Student: Which surface of the target does this nanobody cover? The target is a DUF1772-domain-containing protein from Helotiales: MADQTFPIRLAQTLGLTTQGIIAGLSLSYSIIAVPRLLESPTPLMLKQWATMYNTGKLFMPPLSLLSASTFFYLASQFRHVPSSLAAQKYWMFITAGILACAQVPYTVLLMKGTNGRLMEKEKEVRSLKSGDRIVEIGVGERESARELVDWWAVLNLGRSTFLTAGFVVAVWNVVN

The starting nanobody, numbered sequentially rather than by an antibody scheme, is: EVQLVESGGGLVQAGGSLRLSCVASGITIGNNFMAWYRQPPGNERDWVATIYGSQTDYADSVKGRFTVSRDNAKNTLYLQMNSLEPEDTATYYCWDNLNRIWGQGTLVTVSS

The predicted pose of the binder on its target:
């Protein structure tokens, strides 16, 4: 008989490791990175935020989909046993998978506008002549770049909550 | 090589008791999700009991009469069957969900 434990162990390893990494990275953006950005002059703050954002969008969505897929695969292992214990394990992995992939629609619906405004402000600062880049830039709108970066951290903390909850539910389900 | 071997089946009179054993080899059963099933003669296999860690669950037809347990030192799953009835007559199988394996089964016959 083929060894059927390897795919399950692989899914557990990949899913938990990936989810833990993205939950930790997402949380650190809000509690470590953004407070450091807010200590910088506005031109530097915007450039560093944009670098952080562009790097994150390469990794975070595909990794969240990978972890969600592994959790849905693990859930499917419990559908065939008519037991309340099996149903509990099934729905906990389903919940973990939903929480893991929820960051994608969360970003599109709640953060896309703020991301767009911040990228616009970074582009404007980047296009200024060298003599202008020391001065705080007030673009024609009255919103502060600092207020937007701070708001981004608040929105991202909400996103981090989904990722962390998905990780905790998945870990609890694997170890218990 | 991973396998499950059931034992302890036999003939018993109604109202009697039996304890089935399921010895695992090639794996440590630990806290694995494991179950007992039974297949009455000429019928389909029915779920009987599940154990996962210290949690247990039972089919309504056996609740209060059957107890599933596990001894990790002996790498063995047990099914204590009390107050047996003729309708409990079946071949009993051990199932390990993680490894997706069945045991060979042990026959329990309950005579009236």

Tutor: It covers the target's N-terminal region around Thr5 and Ile8, a helix-loop-helix stretch from Gln77 to Lys89, and the C-terminal Asn176. All structures and binding effects here are computed estimates, untested by experiment.

Student: What happens with Y52L in CDR2, plus R100K and I101L in CDR3?

Tutor: Predicted binding is improved, and this variant becomes the parent sequence. Leu52 keeps the tyrosine's contact with target Lys89 but gives up Asn176. Lys100 still hydrogen-bonds to target Gln77 while leaving Gln4, and position 101 makes no lasting contact either way. The binder's Thr50 now meets target Ser83. No single swap can take the credit.

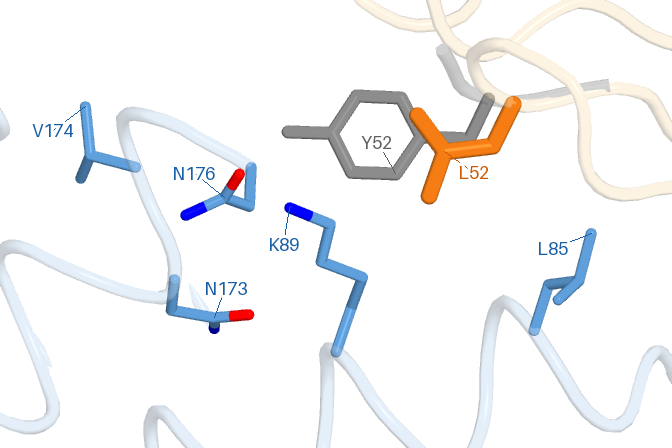
Y52L near target Leu85, Lys89 and Asn176, with the old side chain gray, the new one orange and target residues blue. These views use one predicted model apiece and draw its polar contacts as dashes; the description keeps to bonds found in a majority of the models.

Student: And F33V in CDR1, with L98S and K100N?

Tutor: The modelled interface deteriorates. Phe33 lies against target Phe78, Val81, Leu85 and Ala86, whereas valine reaches only Phe78. Ser98 merely grazes target Thr5 and Ile8, where leucine rested, and Asn100 loses the bond to Gln77. Shorter side chains probably leave too much surface uncovered, despite new contacts nearby.

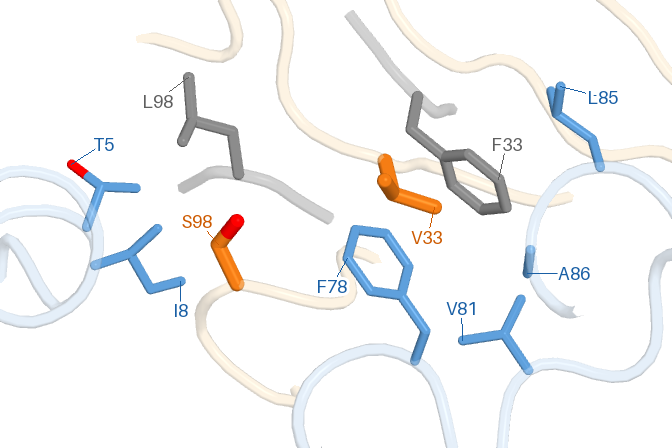
F33V and L98S with target Thr5, Ile8, Phe78 and Val81.

Student: What about K100P alone?

Tutor: It is predicted to weaken binding. Proline cannot donate lysine's hydrogen bond to target Gln77 and finds no stable contact instead. Its ring may also constrain CDR3.

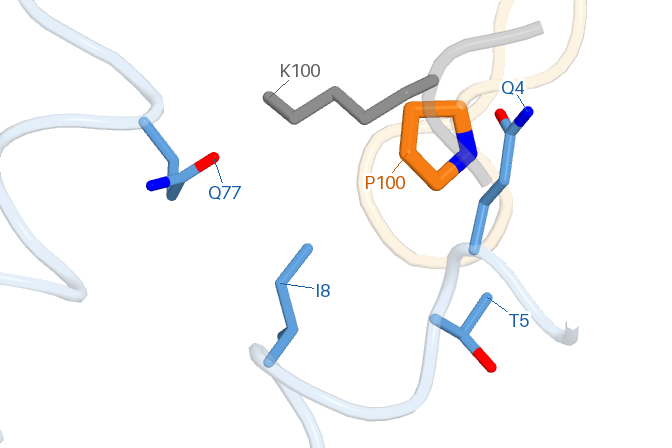
K100P near target Gln4, Ile8 and Gln77.

Student: How does T50R in CDR2 fare?

Tutor: It brings a large predicted loss. Threonine sits against target Ser83, but with arginine the binder has no reliable placement. A long, charged side chain may be hard to accommodate beside the target's nonpolar Val81 and Leu85.

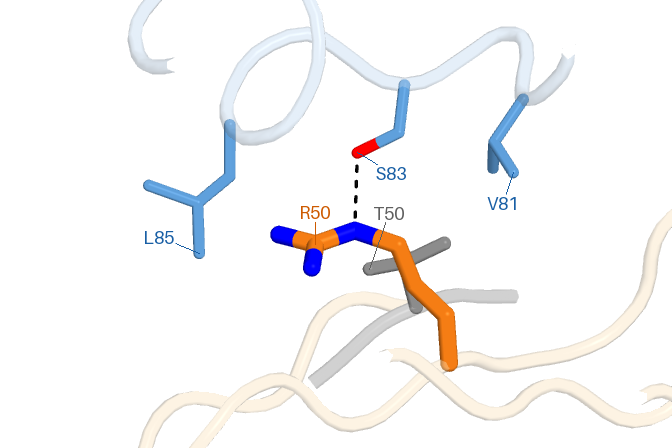
T50R beside target Val81, Ser83 and Leu85.

Student: Suppose we combine L52R, N97G and L98I.

Tutor: Predicted binding is sharply reduced. The parent's Leu52 touches target Lys89, Asn97 brushes Gln77 and Phe78, and Leu98 covers Thr5 and Ile8. Arginine could repel Lys89 and glycine could loosen CDR3, but the variant's position is too uncertain to tell.

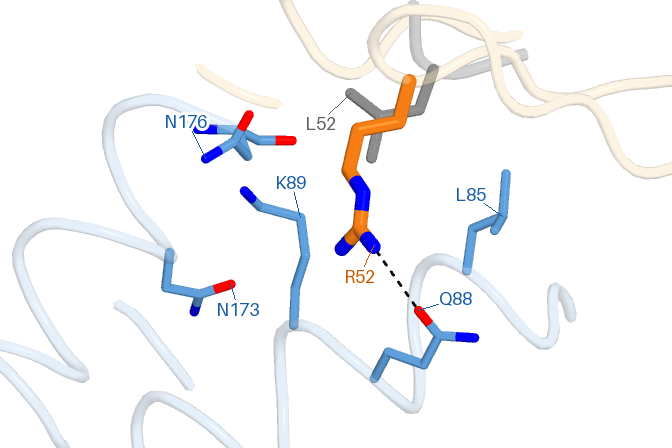
L52R near target Leu85, Gln88 and Lys89.

Student: What do L52A, Q55Y and L98T do?

Tutor: Together they are computed to be unfavorable. Both leucines shrink, removing carbon that meets target Lys89, Thr5 and Ile8, while a bulky ring replaces CDR2's Gln55 against Leu85. No dependable arrangement emerges, so the cause stays open.

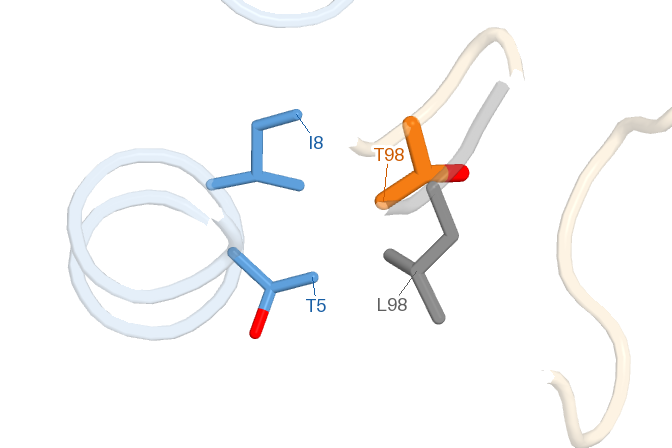
L98T beside target Thr5 and Ile8.

Student: And T50S, L52F and K100L?

Tutor: The modelled interface deteriorates badly. These swaps trim the residue on target Ser83, enlarge the one on Lys89 and remove the hydrogen-bond donor to Gln77. That last loss echoes K100P, although the model cannot place this variant well enough to confirm it.

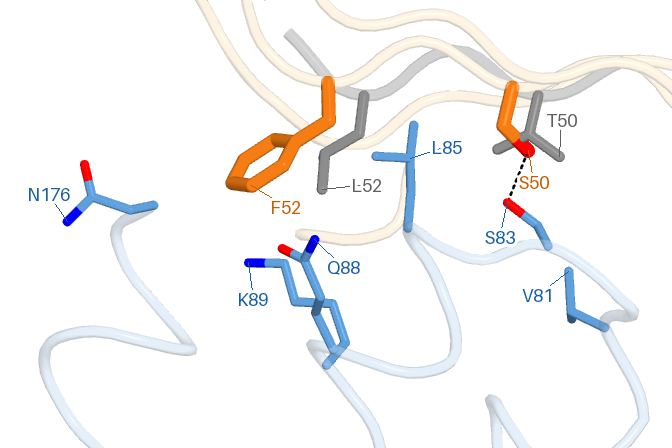
L52F and T50S with target Ser83, Leu85 and Lys89.

Student: What about T50F and D57E in CDR2, with L98W?

Tutor: Predicted binding is essentially unchanged, so the parent sequence stays. Phe50 spreads over target Val81, Pro82 and Ser83, Glu57 keeps aspartate's hydrogen bonds to Ser83 and Ser84, and Trp98 adds Gln77 and Phe78. However, the binder shifts, pulling its Phe33 off Leu85 and its framework Trp47 off Ser83. Gains and losses may cancel.

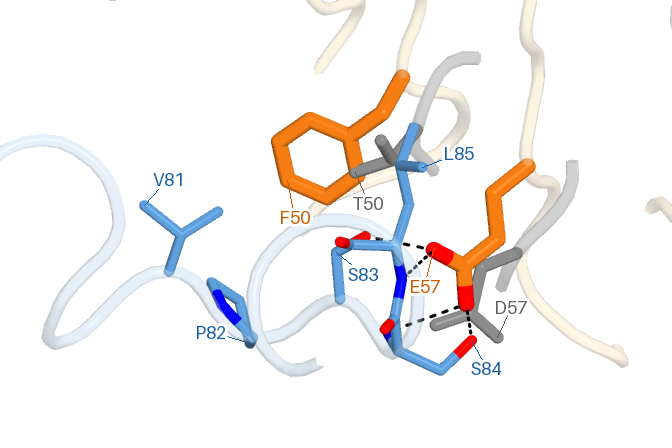
D57E and T50F along target Val81 to Leu85.

Student: What does D57E do by itself?

Tutor: It is predicted to weaken binding. Glutamate retains the bonds to target Ser83 and Ser84 and even adds one to the Leu85 backbone, so the contacts don't explain the result. Perhaps the longer, more flexible side chain costs more to hold in place.

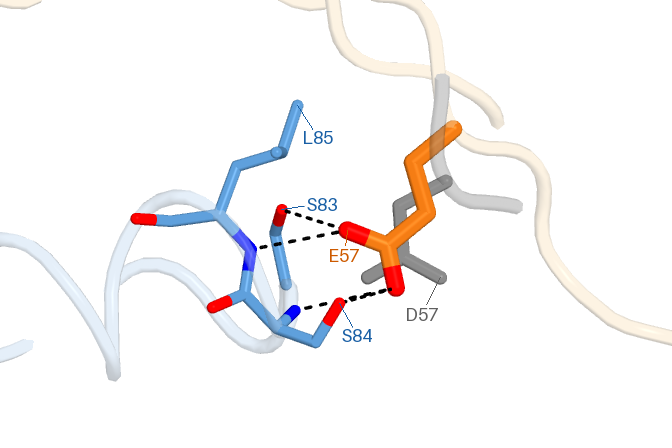
D57E beside target Ser83, Ser84 and Leu85.

Student: And N97L in CDR3?

Tutor: That is a predicted gain, and it enters the parent sequence. Asparagine only skims target Gln77 and Phe78, while leucine settles against both. A nonpolar side chain plausibly suits the aromatic ring better than an amide does. The binder's Thr50, Trp95 and Lys100 also pick up target Leu85, Val81 and Ile8, respectively.

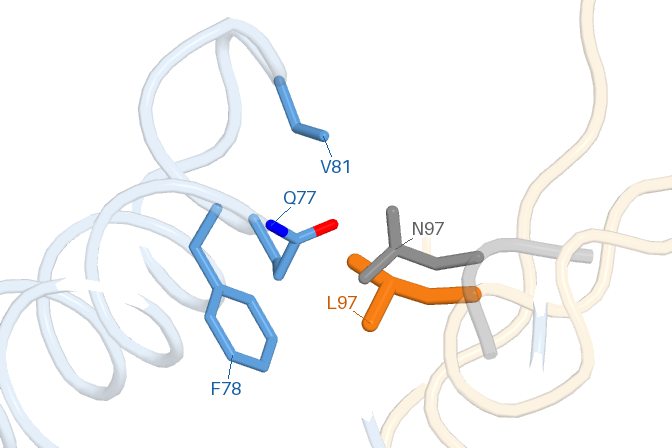
N97L with target Gln77, Phe78 and Val81.

Student: How does F33V behave alone in this parent sequence?

Tutor: Predicted binding is greatly reduced. The phenyl ring spans target Phe78, Val81, Leu85 and Ala86, but valine scarcely reaches Phe78. The binder's Thr50 and Lys100 lose contacts too. With these neighbors, the smaller residue seems to leave a hydrophobic gap.

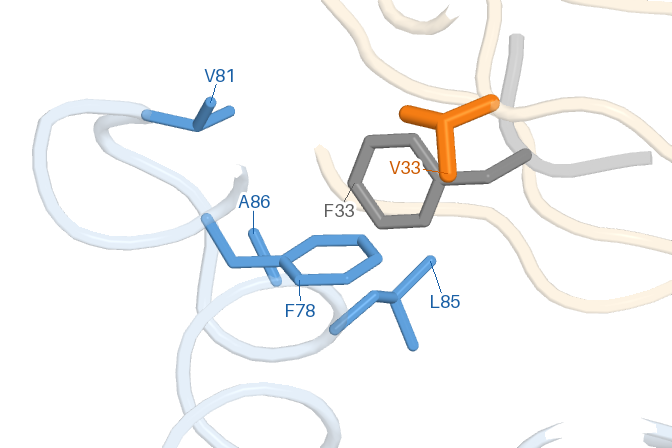
F33V facing target Phe78, Val81, Leu85 and Ala86.

Student: What about D57T?

Tutor: It is computed to be strongly unfavorable. Threonine still bonds to target Ser83 and touches Leu85, but loses both the side chain and backbone of Ser84. Aspartate's two carboxylate oxygens can accept several hydrogen bonds, which one hydroxyl probably cannot match.

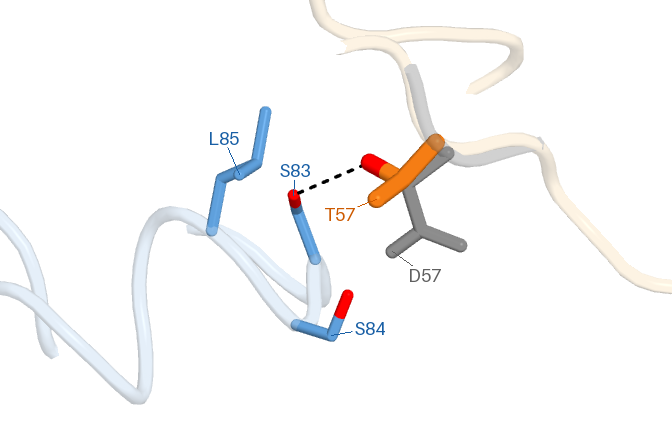
D57T beside target Ser83, Ser84 and Leu85.

Student: And D57I with L97M and N99K?

Tutor: The predicted loss is large, leaving no trustworthy binding position. Isoleucine's side chain cannot hydrogen-bond to the target serines, and methionine puts a more flexible chain where leucine meets Phe78. CDR3's Asn99 touches target Thr5 and bonds to Arg9, which lysine might repel. Any of these could contribute.

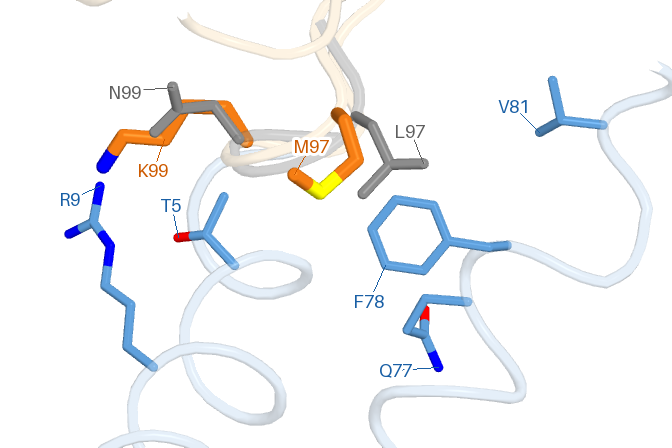
L97M and N99K, overlaid on the parent's pose, near target Thr5, Arg9 and Phe78.

Student: What comes of F33L, T50A and L52P?

Tutor: The modelled interface deteriorates severely. The swaps reduce the side chains covering the target from Phe78 to Ala86, and proline, replacing the leucine on Lys89, may distort CDR2. The resulting complex is too uncertain to separate these effects.

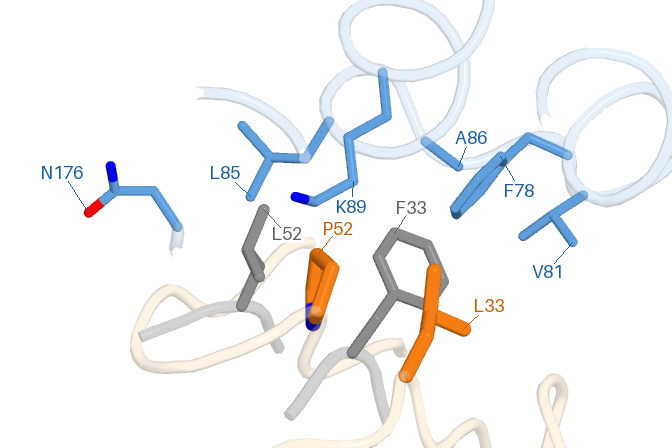
F33L and L52P with target Phe78, Val81, Leu85 and Lys89.

Student: How about F33V with W95F and N99F in CDR3?

Tutor: Predicted binding is greatly improved, making this the parent sequence. Phe99 trades asparagine's bond to target Arg9 for contact with Ile8 as well as Thr5. Phe95 lets go of target Val81, and Val33 touches Phe78 and Lys89. The binder shifts: its Leu97 leaves Gln77 and gains Val81, Leu52 reaches Leu85, and Thr50 bonds to Ser83. Since F33V alone is unfavorable, its partners apparently change the fit, with the leucines covering surface the old ring occupied. Their separate contributions are unknown.

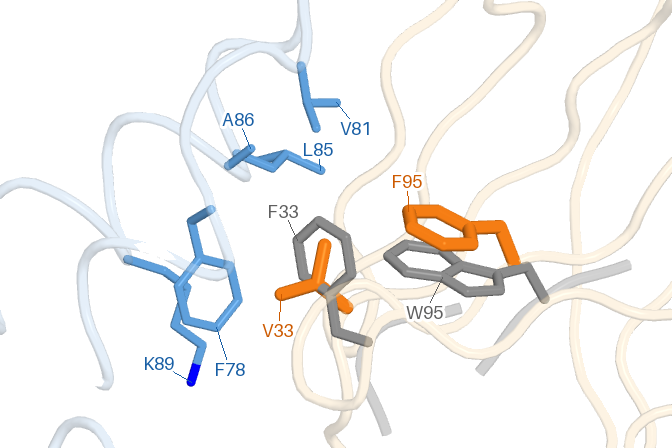
F33V and W95F near target Phe78, Val81 and Lys89.

Student: What happens with I27Q in CDR1, plus Q55F and L98Y?

Tutor: They are predicted to weaken binding substantially, and the binder has no convincing placement. The parent's Ile27 hardly meets target Thr5, but Gln55 rests on Leu85, and Leu98 sits against Ile8 and Phe78. Rings might crowd those sites, though Trp98 is accommodated in an earlier combination, so size alone is a doubtful explanation.

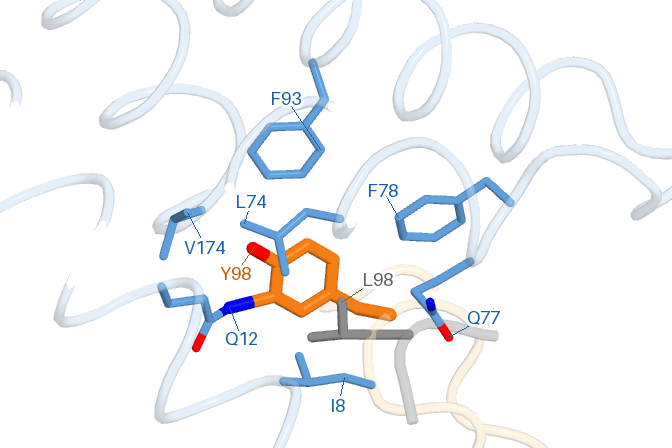
L98Y among target Ile8, Gln12, Leu74 and Phe78.

Student: And S54D in CDR2, with L98A and F99N?

Tutor: Predicted binding is markedly reduced. Position 54 has no persistent contact before or after. Ala98 only grazes target Ile8 and Phe78, and Asn99 only grazes Thr5 and Ile8. Although Lys100 regains its bond to Gln77, losing that nonpolar cover probably outweighs it.

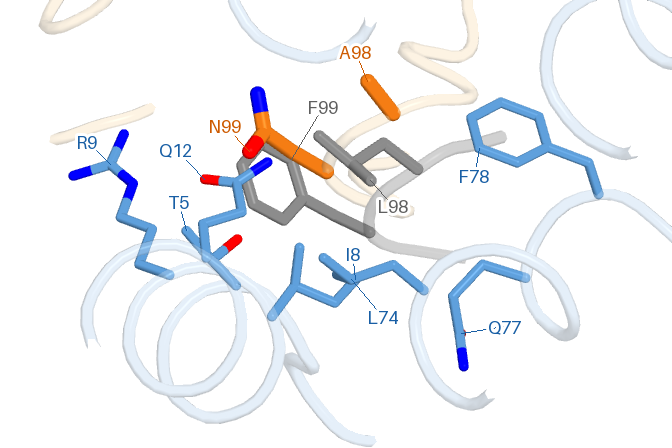
F99N and L98A with target Thr5, Ile8 and Phe78.

Student: Which design comes out best, then?

Tutor: The one carrying F33V, Y52L, W95F, N97L, N99F, R100K and I101L. Its interface is confidently modelled, and predicted binding is much improved over the start: EVQLVESGGGLVQAGGSLRLSCVASGITIGNNVMAWYRQPPGNERDWVATILGSQTDYADSVKGRFTVSRDNAKNTLYLQMNSLEPEDTATYYCFDLLFKLWGQGTLVTVSS

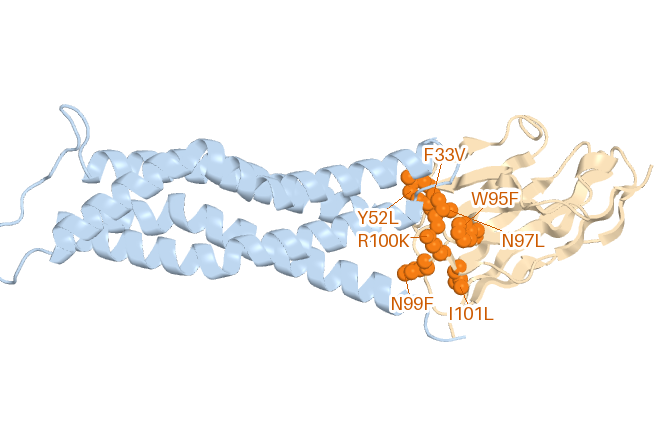
The whole final complex, with the target pale blue, the binder pale orange and side chains that differ from the start as orange spheres.

Student: What does this target want from a binder?

Tutor: The predictions favor nonpolar CDR3 side chains over the target's Thr5, Ile8, Phe78 and Val81. Leu97 has direct support from a single swap, while the evidence for Leu98 and Phe99 comes from combinations. At the target's serine loop, they favor Asp57 as a short hydrogen-bond acceptor, with Thr50 and Trp47 alongside. Leu52 and Gln55 cover target Leu85, and Lys100 lies against Gln77.

They disfavor Arg50, Pro100, and glutamate or threonine at 57 as single swaps, and every combination that shrinks Leu98 also loses ground. Position 33 depends on its neighbors: valine is favored only alongside Phe95 and Phe99, where the binder shifts and other residues cover the hydrophobic patch.